# Substitutions in an antibody Fv designed against Pcc1

The target was transcription factor Pcc1 from a Candidatus Woesearchaeota archaeon.

Target sequence: MNSTAEIIVETGEPEKLIDCFKPEIKKGDRSKFDIKENERSVVFEVSAKDSTALRATLNSISKLLIVYEKINEVKDEQGN

Starting Fv, numbered sequentially along each chain: VH: QVQLVESGGGVVQPGGSLRLSCAASGFTSSIVWIHWVRQVPGKGLEWVAIIFNIGDIGYYADSVQGRFTISRDNSKKTLFLRMNSLRAEDTAVYYCAKDIPRSLYFDYWGQGTLVTVSS VL: DIQMTQSPSTLSASVGDRVTITCRASQGISDELAWYQQKPGKAPKLLIYKASSLQSGVPSRFSGSGSGTEFTLTITSLQPEDFATYYCQQDYTLPTFGQGTKVEIK

Computed backbone of the complex, before any changes:
Amino acid sequence: MNSTAEIIVETGEPEKLIDCFKPEIKKGDRSKFDIKENERSVVFEVSAKDSTALRATLNSISKLLIVYEKINEVKDEQGN
Amino acid sequence: QVQLVESGGGVVQPGGSLRLSCAASGFTSSIVWIHWVRQVPGKGLEWVAIIFNIGDIGYYADSVQGRFTISRDNSKKTLFLRMNSLRAEDTAVYYCAKDIPRSLYFDYWGQGTLVTVSS
Amino acid sequence: DIQMTQSPSTLSASVGDRVTITCRASQGISDELAWYQQKPGKAPKLLIYKASSLQSGVPSRFSGSGSGTEFTLTITSLQPEDFATYYCQQDYTLPTFGQGTKVEIK
Repeated sequence: MNSTAEIIVETGEPEKLIDCFKPEIKKGDRSKFDIKENERSVVFEVSAKDSTALRATLNSISKLLIVYEKINEVKDEQGN
Repeated sequence: QVQLVESGGGVVQPGGSLRLSCAASGFTSSIVWIHWVRQVPGKGLEWVAIIFNIGDIGYYADSVQGRFTISRDNSKKTLFLRMNSLRAEDTAVYYCAKDIPRSLYFDYWGQGTLVTVSS
Repeated sequence: DIQMTQSPSTLSASVGDRVTITCRASQGISDELAWYQQKPGKAPKLLIYKASSLQSGVPSRFSGSGSGTEFTLTITSLQPEDFATYYCQQDYTLPTFGQGTKVEIK
């Protein structure tokens, strides 16, 4: 079974969101997902061979999105 | 200006533990990645670990996975590398370094701190 | 891991010489390569990023070229302050460094 998924994140700072993902991108497993940067969004394009791989990839993306949200909280507190 | 200052190096026996500190200041952005990079005397450089300046999420080189832990203190101005189960091959000068956003090129480095693992 | 191999390991040169250092990657890394200079007792200093982009404050006598698996650092007129060790580093994946090239006075 081949499965695909698309996660669209609306953000005014897509470059910063992508920077939060650089350790996962640089681990060399680029077949898990592709990232598309738009002016006001970031799109994650996930491709998986089975449901276990799909879940693992979506979970990894979700964990790092939580980190990005924490960054926005710190930015707000510091006026950035 | 960005400043990175390492401390905590010293001589330790194999199997021992040591904690390095990196005092970081002068950042203009709330988003930075701080790394530990080490250099064996007379040999090359090896990337060791990376931490986000805010969070608890660390990533490690395979050579140190499970033995080293990167973290931040409560003040959020000091980063730590806790090194357990030290081996002779861990002998090196340890640097903390900042990358350039969207890359892993290191534009700021500390002065380094020497760790010697010997009997 | 992507292995980075530099050549030569050591080179002797005189002030004013043109010096070329080569870095080879064990697989294609596009243009994702940096060059560093390191003097004794000092931390590495970033010279070149993205294979050919000169870091701010670095003299124009330094240049980088290459893509894929073969990269070069060139110093077009060697100055006394350029005697140092030079390292390449890929960031196509988690970082790996070349073993270094020492540039010595002839």

All structures and outcomes here were computed predictions, not laboratory measurements.

## Asparagine, leucine and glutamate in place of heavy-chain Ser30, Phe52 and Gly55

In the starting heavy chain, Ser30 grazed target Ile71, Lys75 and Gln78, Phe52 lay against target Cys20, Val67 and Ile71, and Gly55 had no steady partner. The mutant scored above the start and became the reference, the design on which further substitutions were made and judged.

Heavy-chain Asn30 hydrogen-bonded to target Lys16 and the Ile71 backbone, while heavy-chain Glu55 met target Val67 and formed a salt bridge with Lys70. Heavy-chain Leu52 only brushed target Val67. The new polar contacts may have outweighed the lost packing, although no substitution was tested alone.

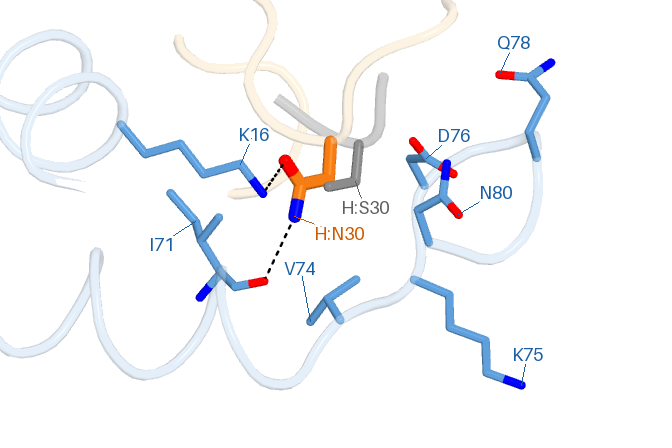
Heavy-chain Ser30 (old, gray) and Asn30 (new, orange), with target residues including Lys16 and Ile71 in blue. These views use one predicted model apiece and draw its polar contacts as dashes; only those that persist from model to model count as bonds in the text.

## Arginine in place of heavy-chain Tyr59, methionine in place of light-chain Tyr92

Heavy-chain Tyr59 touched target Pro23, Glu24 and Lys27, hydrogen-bonding to Glu24; light-chain Tyr92 grazed target Lys26. The pair was computed to be strongly unfavorable, and no reliable complex emerged. Losing the well-connected heavy-chain ring seemed the likelier cause.

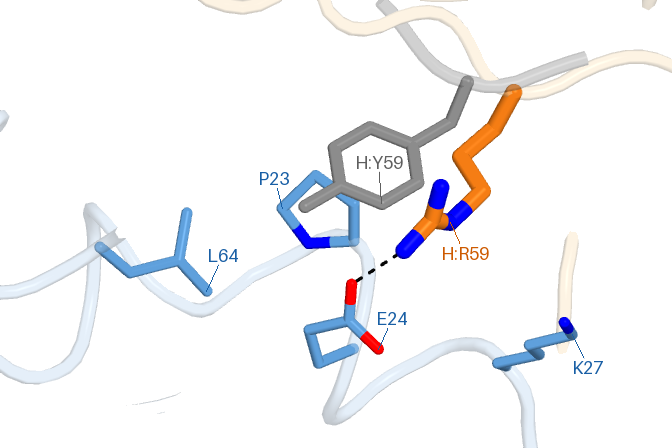
Arginine in place of heavy-chain Tyr59, near target Pro23 and Glu24.

## Tyrosine in place of light-chain Leu94

Light-chain Leu94 rested against target Lys26 and Lys27, sharing a backbone hydrogen bond with Lys26. The substitution was computed to be favorable and entered the reference. Tyrosine kept those contacts, reached target Pro23 and hydrogen-bonded to its backbone. The longer, hydroxyl-tipped side chain probably spanned a gap that leucine could not.

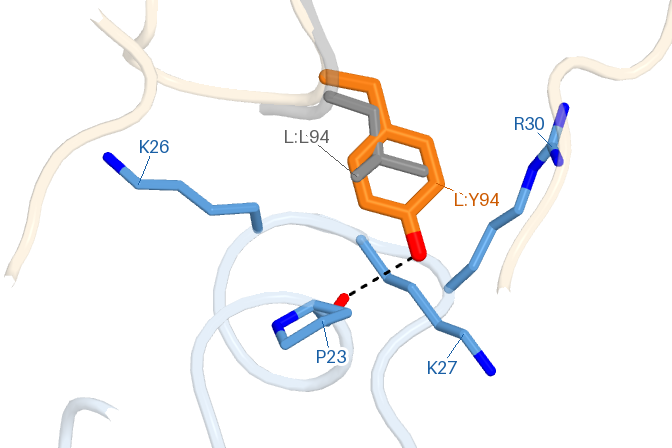
Tyrosine in place of light-chain Leu94, near target Pro23, Lys26 and Lys27.

## Arginine and histidine in place of light-chain Tyr92 and Tyr94

Light-chain Tyr92 skimmed target Lys26, whereas light-chain Tyr94 engaged target Pro23, Lys26 and Lys27. This mutant scored far below the reference and could not be placed confidently. The target's lysines may have repelled arginine, and histidine may have been too short.

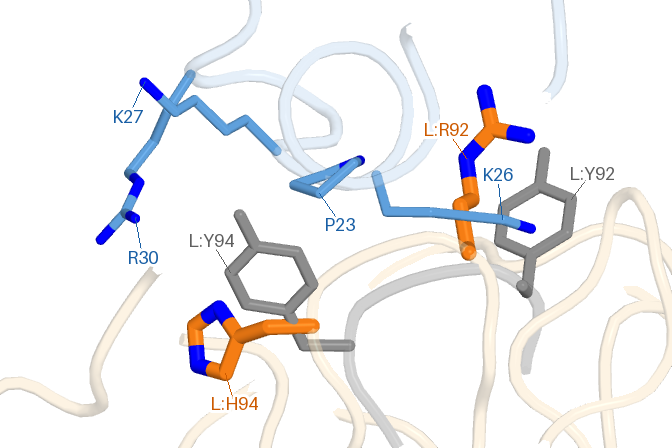
Arginine and histidine at light-chain positions 92 and 94, near target Lys26 and Lys27.

## Tyrosine in place of heavy-chain Asn53

Heavy-chain Asn53 made no lasting target contact. Its replacement was computed to be highly unfavorable, leaving the binding geometry uncertain. The contacts did not explain this; perhaps the bulky ring disturbed its own loop.

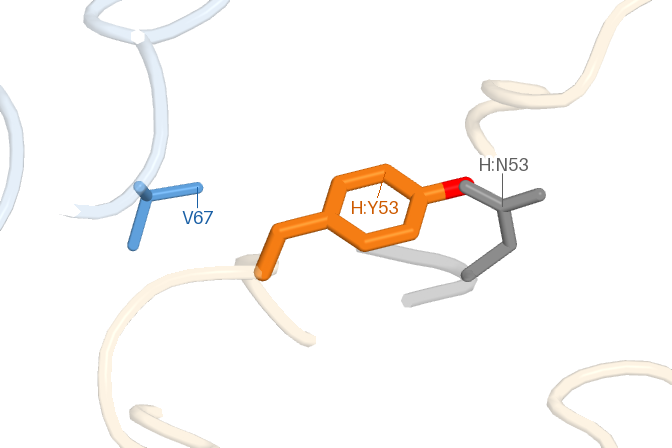
Tyrosine in place of heavy-chain Asn53, overlaid on the reference near target Val67.

## Methionine and histidine in place of heavy-chain Ile50 and Ser103, leucine in place of light-chain Asp91

Heavy-chain Ile50 touched target Pro23, the heavy-chain Ser103 backbone hydrogen-bonded to target Lys22, and light-chain Asp91 formed a salt bridge with target Lys26. The mutant scored far below the reference, without a dependable pose. Leucine could not pair with lysine's charge, one plausible cause among three.

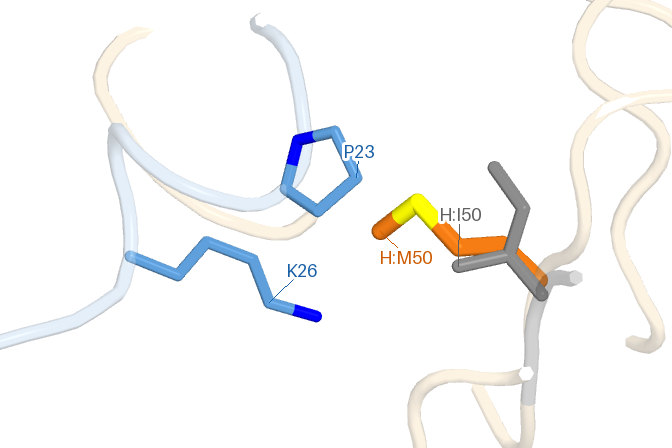
Methionine in place of heavy-chain Ile50, near target Pro23 and Lys26.

## Aspartate and valine in place of heavy-chain Asn30 and Ser103, asparagine in place of light-chain Asp31

Heavy-chain Asn30 and Ser103 hydrogen-bonded to target Ile71 and Lys22, respectively; light-chain Asp31 had no steady partner. Together the substitutions were computed to be strongly unfavorable. Heavy-chain Asp30 traded target Ile71 for salt bridges with Lys16 and Lys75. Valine preserved the backbone bond, but neighboring heavy-chain Arg102 lost its packing against target Asp19. The added charge pairs apparently did not repay these losses.

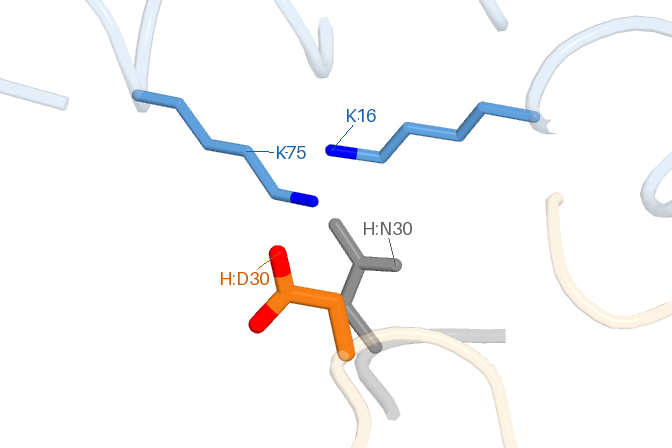
Aspartate in place of heavy-chain Asn30 near target Lys16 and Lys75, with the reference overlaid.

## Glutamate and leucine in place of light-chain Asp91 and Tyr92

Light-chain Asp91 held target Lys26 by a salt bridge and a backbone hydrogen bond, while light-chain Tyr92 scarcely reached it. The mutant scored about level with the reference, which was retained. Glutamate preserved both interactions, suggesting that charge mattered more here than length.

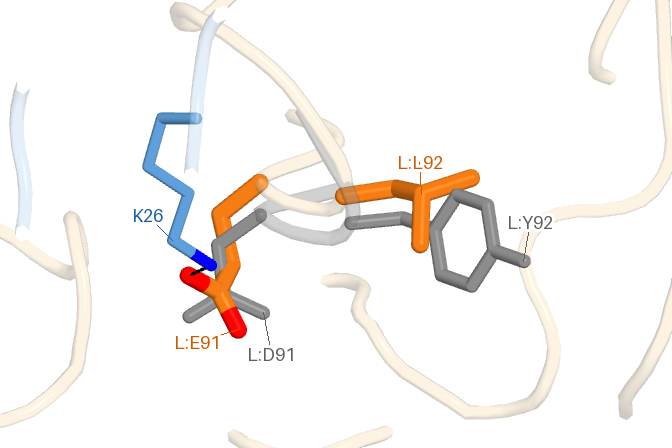
Glutamate and leucine at light-chain positions 91 and 92, near target Lys26.

## Leucine and proline in place of heavy-chain Ile54 and Asp99, asparagine in place of light-chain Asp91

Heavy-chain Ile54 leaned on target Ile71, and the two aspartates paired with target Lys22 and Lys26. The combination scored far below the reference, with no trustworthy arrangement. Removing two salt bridges probably hurt, and proline may also have distorted its loop.

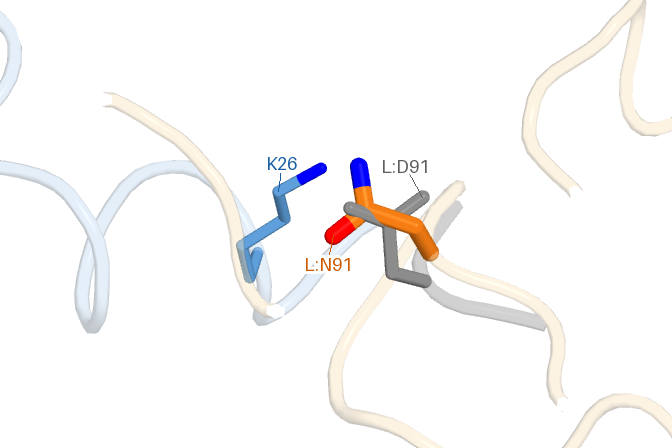
Asparagine in place of light-chain Asp91, overlaid on the reference near target Lys26.

## Leucine and threonine in place of heavy-chain Ile31 and Asp99

Heavy-chain Ile31 contacted target Lys16, Cys20 and Ile71; heavy-chain Asp99 paired with target Lys22. This mutant was computed to be very unfavorable, and its pose was unresolved. As in the preceding mutant, the lysine had lost its acidic partner, a possible shared cause.

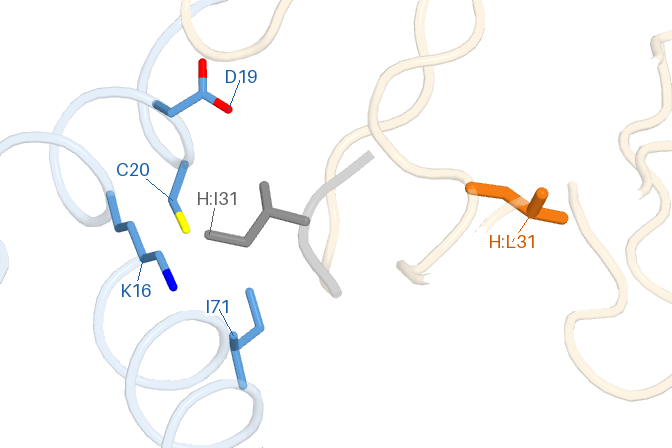
Leucine in place of heavy-chain Ile31, overlaid on the reference near target Cys20 and Ile71.

## Aspartate, proline and aspartate in place of heavy-chain Asn30, Ile54 and Glu55

Heavy-chain Asn30 and Ile54 touched target Ile71, and heavy-chain Glu55 bridged to target Lys70. Scoring far below the reference, the mutant yielded no reliable complex. All three substitutions could have loosened the modelled grip on this helix.

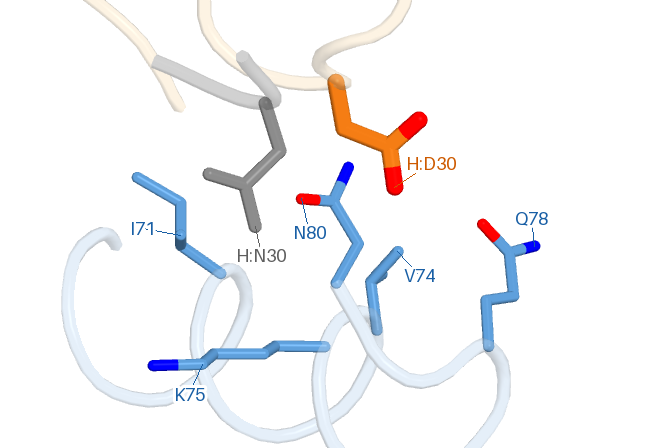
Aspartate in place of heavy-chain Asn30, overlaid on the reference near target Ile71 and Lys75.

## Threonine in place of heavy-chain Trp33

Heavy-chain Trp33 covered target Cys20, Lys22 and Pro23 and hydrogen-bonded to the Asp19 backbone. This single substitution was computed to be strongly unfavorable. Threonine only grazed target Lys22, and heavy-chain Asn30 and Asp62 lost their respective contacts with target Ile71 and Arg30. The broad indole ring therefore seemed to position the wider interface.

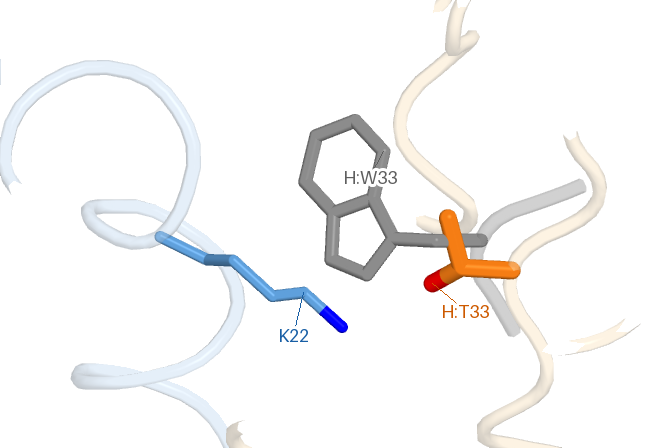
Threonine in place of heavy-chain Trp33 near target Lys22, with the reference overlaid.

## Glutamines in place of heavy-chain Ile31 and Trp33

Both original residues lay against the target helix around Cys20. The mutant scored far below the reference, and its placement was uncertain. Flexible, polar glutamines presumably could not reproduce that hydrophobic packing.

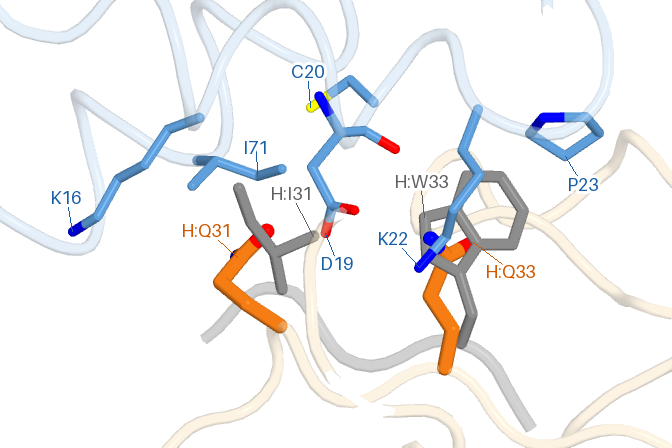
Glutamines at heavy-chain positions 31 and 33, overlaid on the reference near target Asp19 and Cys20.

## Phenylalanine and glycine in place of heavy-chain Tyr59 and Leu104, asparagine in place of light-chain Tyr92

Heavy-chain Tyr59 hydrogen-bonded to target Glu24, heavy-chain Leu104 lay against target Lys22 and Lys26, and light-chain Tyr92 brushed the latter. The set was computed to be highly unfavorable, with no dependable geometry. Loss of the heavy-chain hydroxyl or of leucine's bulk could have been responsible.

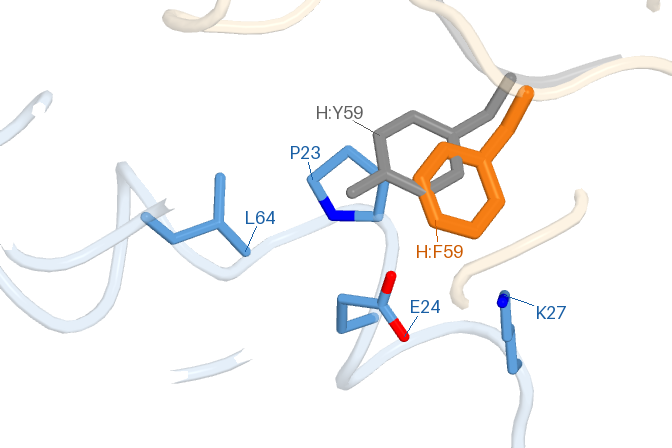
Phenylalanine in place of heavy-chain Tyr59, overlaid on the reference near target Glu24.

## Aspartate in place of heavy-chain Tyr59, tyrosine in place of light-chain Glu32

Heavy-chain Tyr59 spanned target Pro23, Glu24 and Lys27, and light-chain Glu32 paired with target Lys26. The mutant scored below the reference. Aspartate formed a salt bridge with target Lys27, but the new tyrosine found no steady partner, and heavy-chain Asn30 and Ile50 lost contacts. Exchanging one salt bridge for another probably left the lost packing uncompensated.

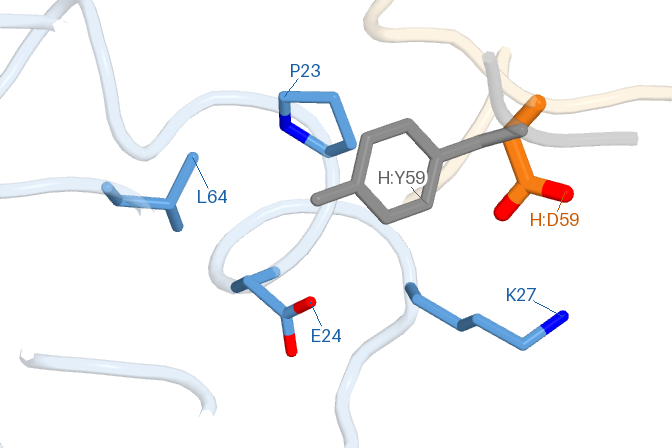
Aspartate in place of heavy-chain Tyr59, near target Glu24 and Lys27.

## Isoleucine and tyrosine in place of heavy-chain Arg102 and Ser103

Heavy-chain Arg102 touched target Glu15 and Asp19 and bridged to Glu37; heavy-chain Ser103 hydrogen-bonded to target Lys22. These substitutions scored far below the reference and gave no convincing complex. Isoleucine likely suited the acidic patch poorly, although tyrosine may also have crowded the loop.

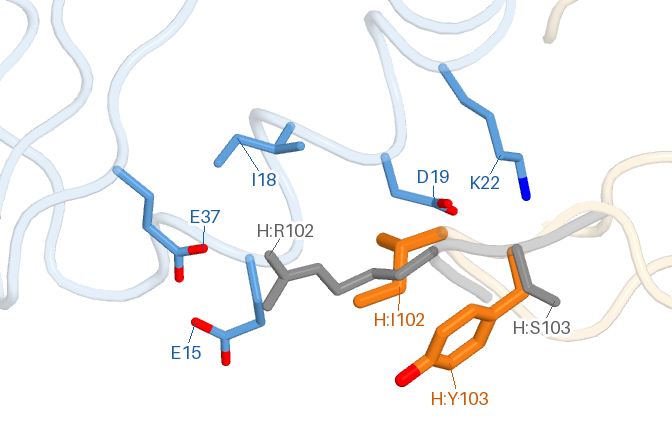
Isoleucine and tyrosine at heavy-chain positions 102 and 103, overlaid on the reference near target Asp19 and Glu37.

## Leucine in place of heavy-chain Ile31, asparagine in place of light-chain Asp31

Heavy-chain Ile31 met target Lys16, Cys20 and Ile71, while light-chain Asp31 lacked a steady contact. The pair was computed to be favorable and was carried forward. Leucine added target Asp19 to those contacts, and heavy-chain Asn30 regained its hydrogen bond to target Lys16. Leucine's shape may have fitted better, though the still unpartnered light-chain Asn31 could have helped indirectly. Each substitution had appeared in an unfavorable mutant, suggesting that its companions there caused the harm.

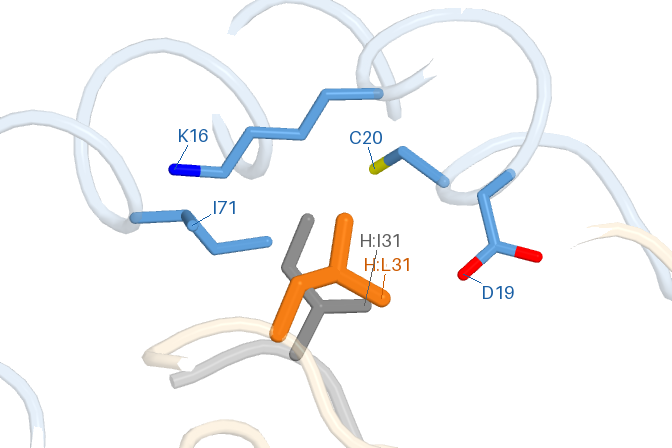
Leucine in place of heavy-chain Ile31, near target Lys16, Asp19, Cys20 and Ile71.

## The substitutions taken together

The best design carried heavy-chain Asn30, Leu31, Leu52 and Glu55 with light-chain Asn31 and Tyr94. It scored far above the start, and its interface was predicted with moderate confidence.

Final Fv: VH: QVQLVESGGGVVQPGGSLRLSCAASGFTSNLVWIHWVRQVPGKGLEWVAIILNIEDIGYYADSVQGRFTISRDNSKKTLFLRMNSLRAEDTAVYYCAKDIPRSLYFDYWGQGTLVTVSS VL: DIQMTQSPSTLSASVGDRVTITCRASQGISNELAWYQQKPGKAPKLLIYKASSLQSGVPSRFSGSGSGTEFTLTITSLQPEDFATYYCQQDYTYPTFGQGTKVEIK

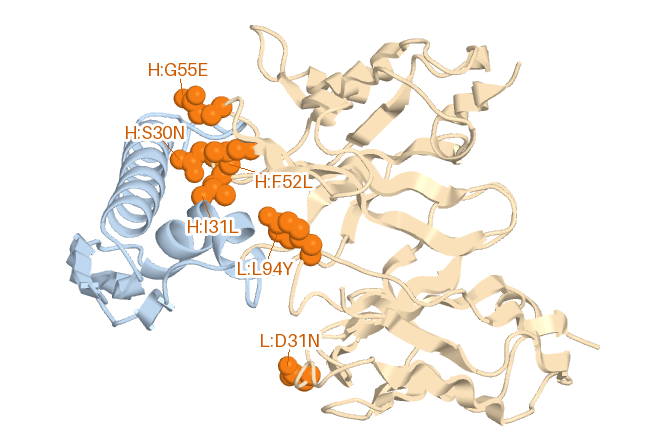
The final complex, with target pale blue, binder pale orange and substituted side chains as orange spheres.

The predictions favored an aromatic center: heavy-chain Trp33 and Tyr59 and light-chain Tyr94 around target Pro23, each combining packing with hydrogen bonding. Beside it, they favored aliphatic residues at heavy-chain positions 31, 52, 54 and 57 against the target's Cys20, Val67 and Ile71 patch, edged by a neutral amide at heavy-chain position 30.

They also favored matched charges: acids at heavy-chain 55, heavy-chain 99 and light-chain 91 for target Lys70, Lys22 and Lys26, respectively, and heavy-chain Arg102 for target Glu15 and Glu37. The clearest things to avoid were shrinking heavy-chain Trp33 and placing tyrosine at heavy-chain 53. Removing the charge partners or replacing heavy-chain Tyr59 or Ser103 was also disfavored, though only tested alongside other substitutions.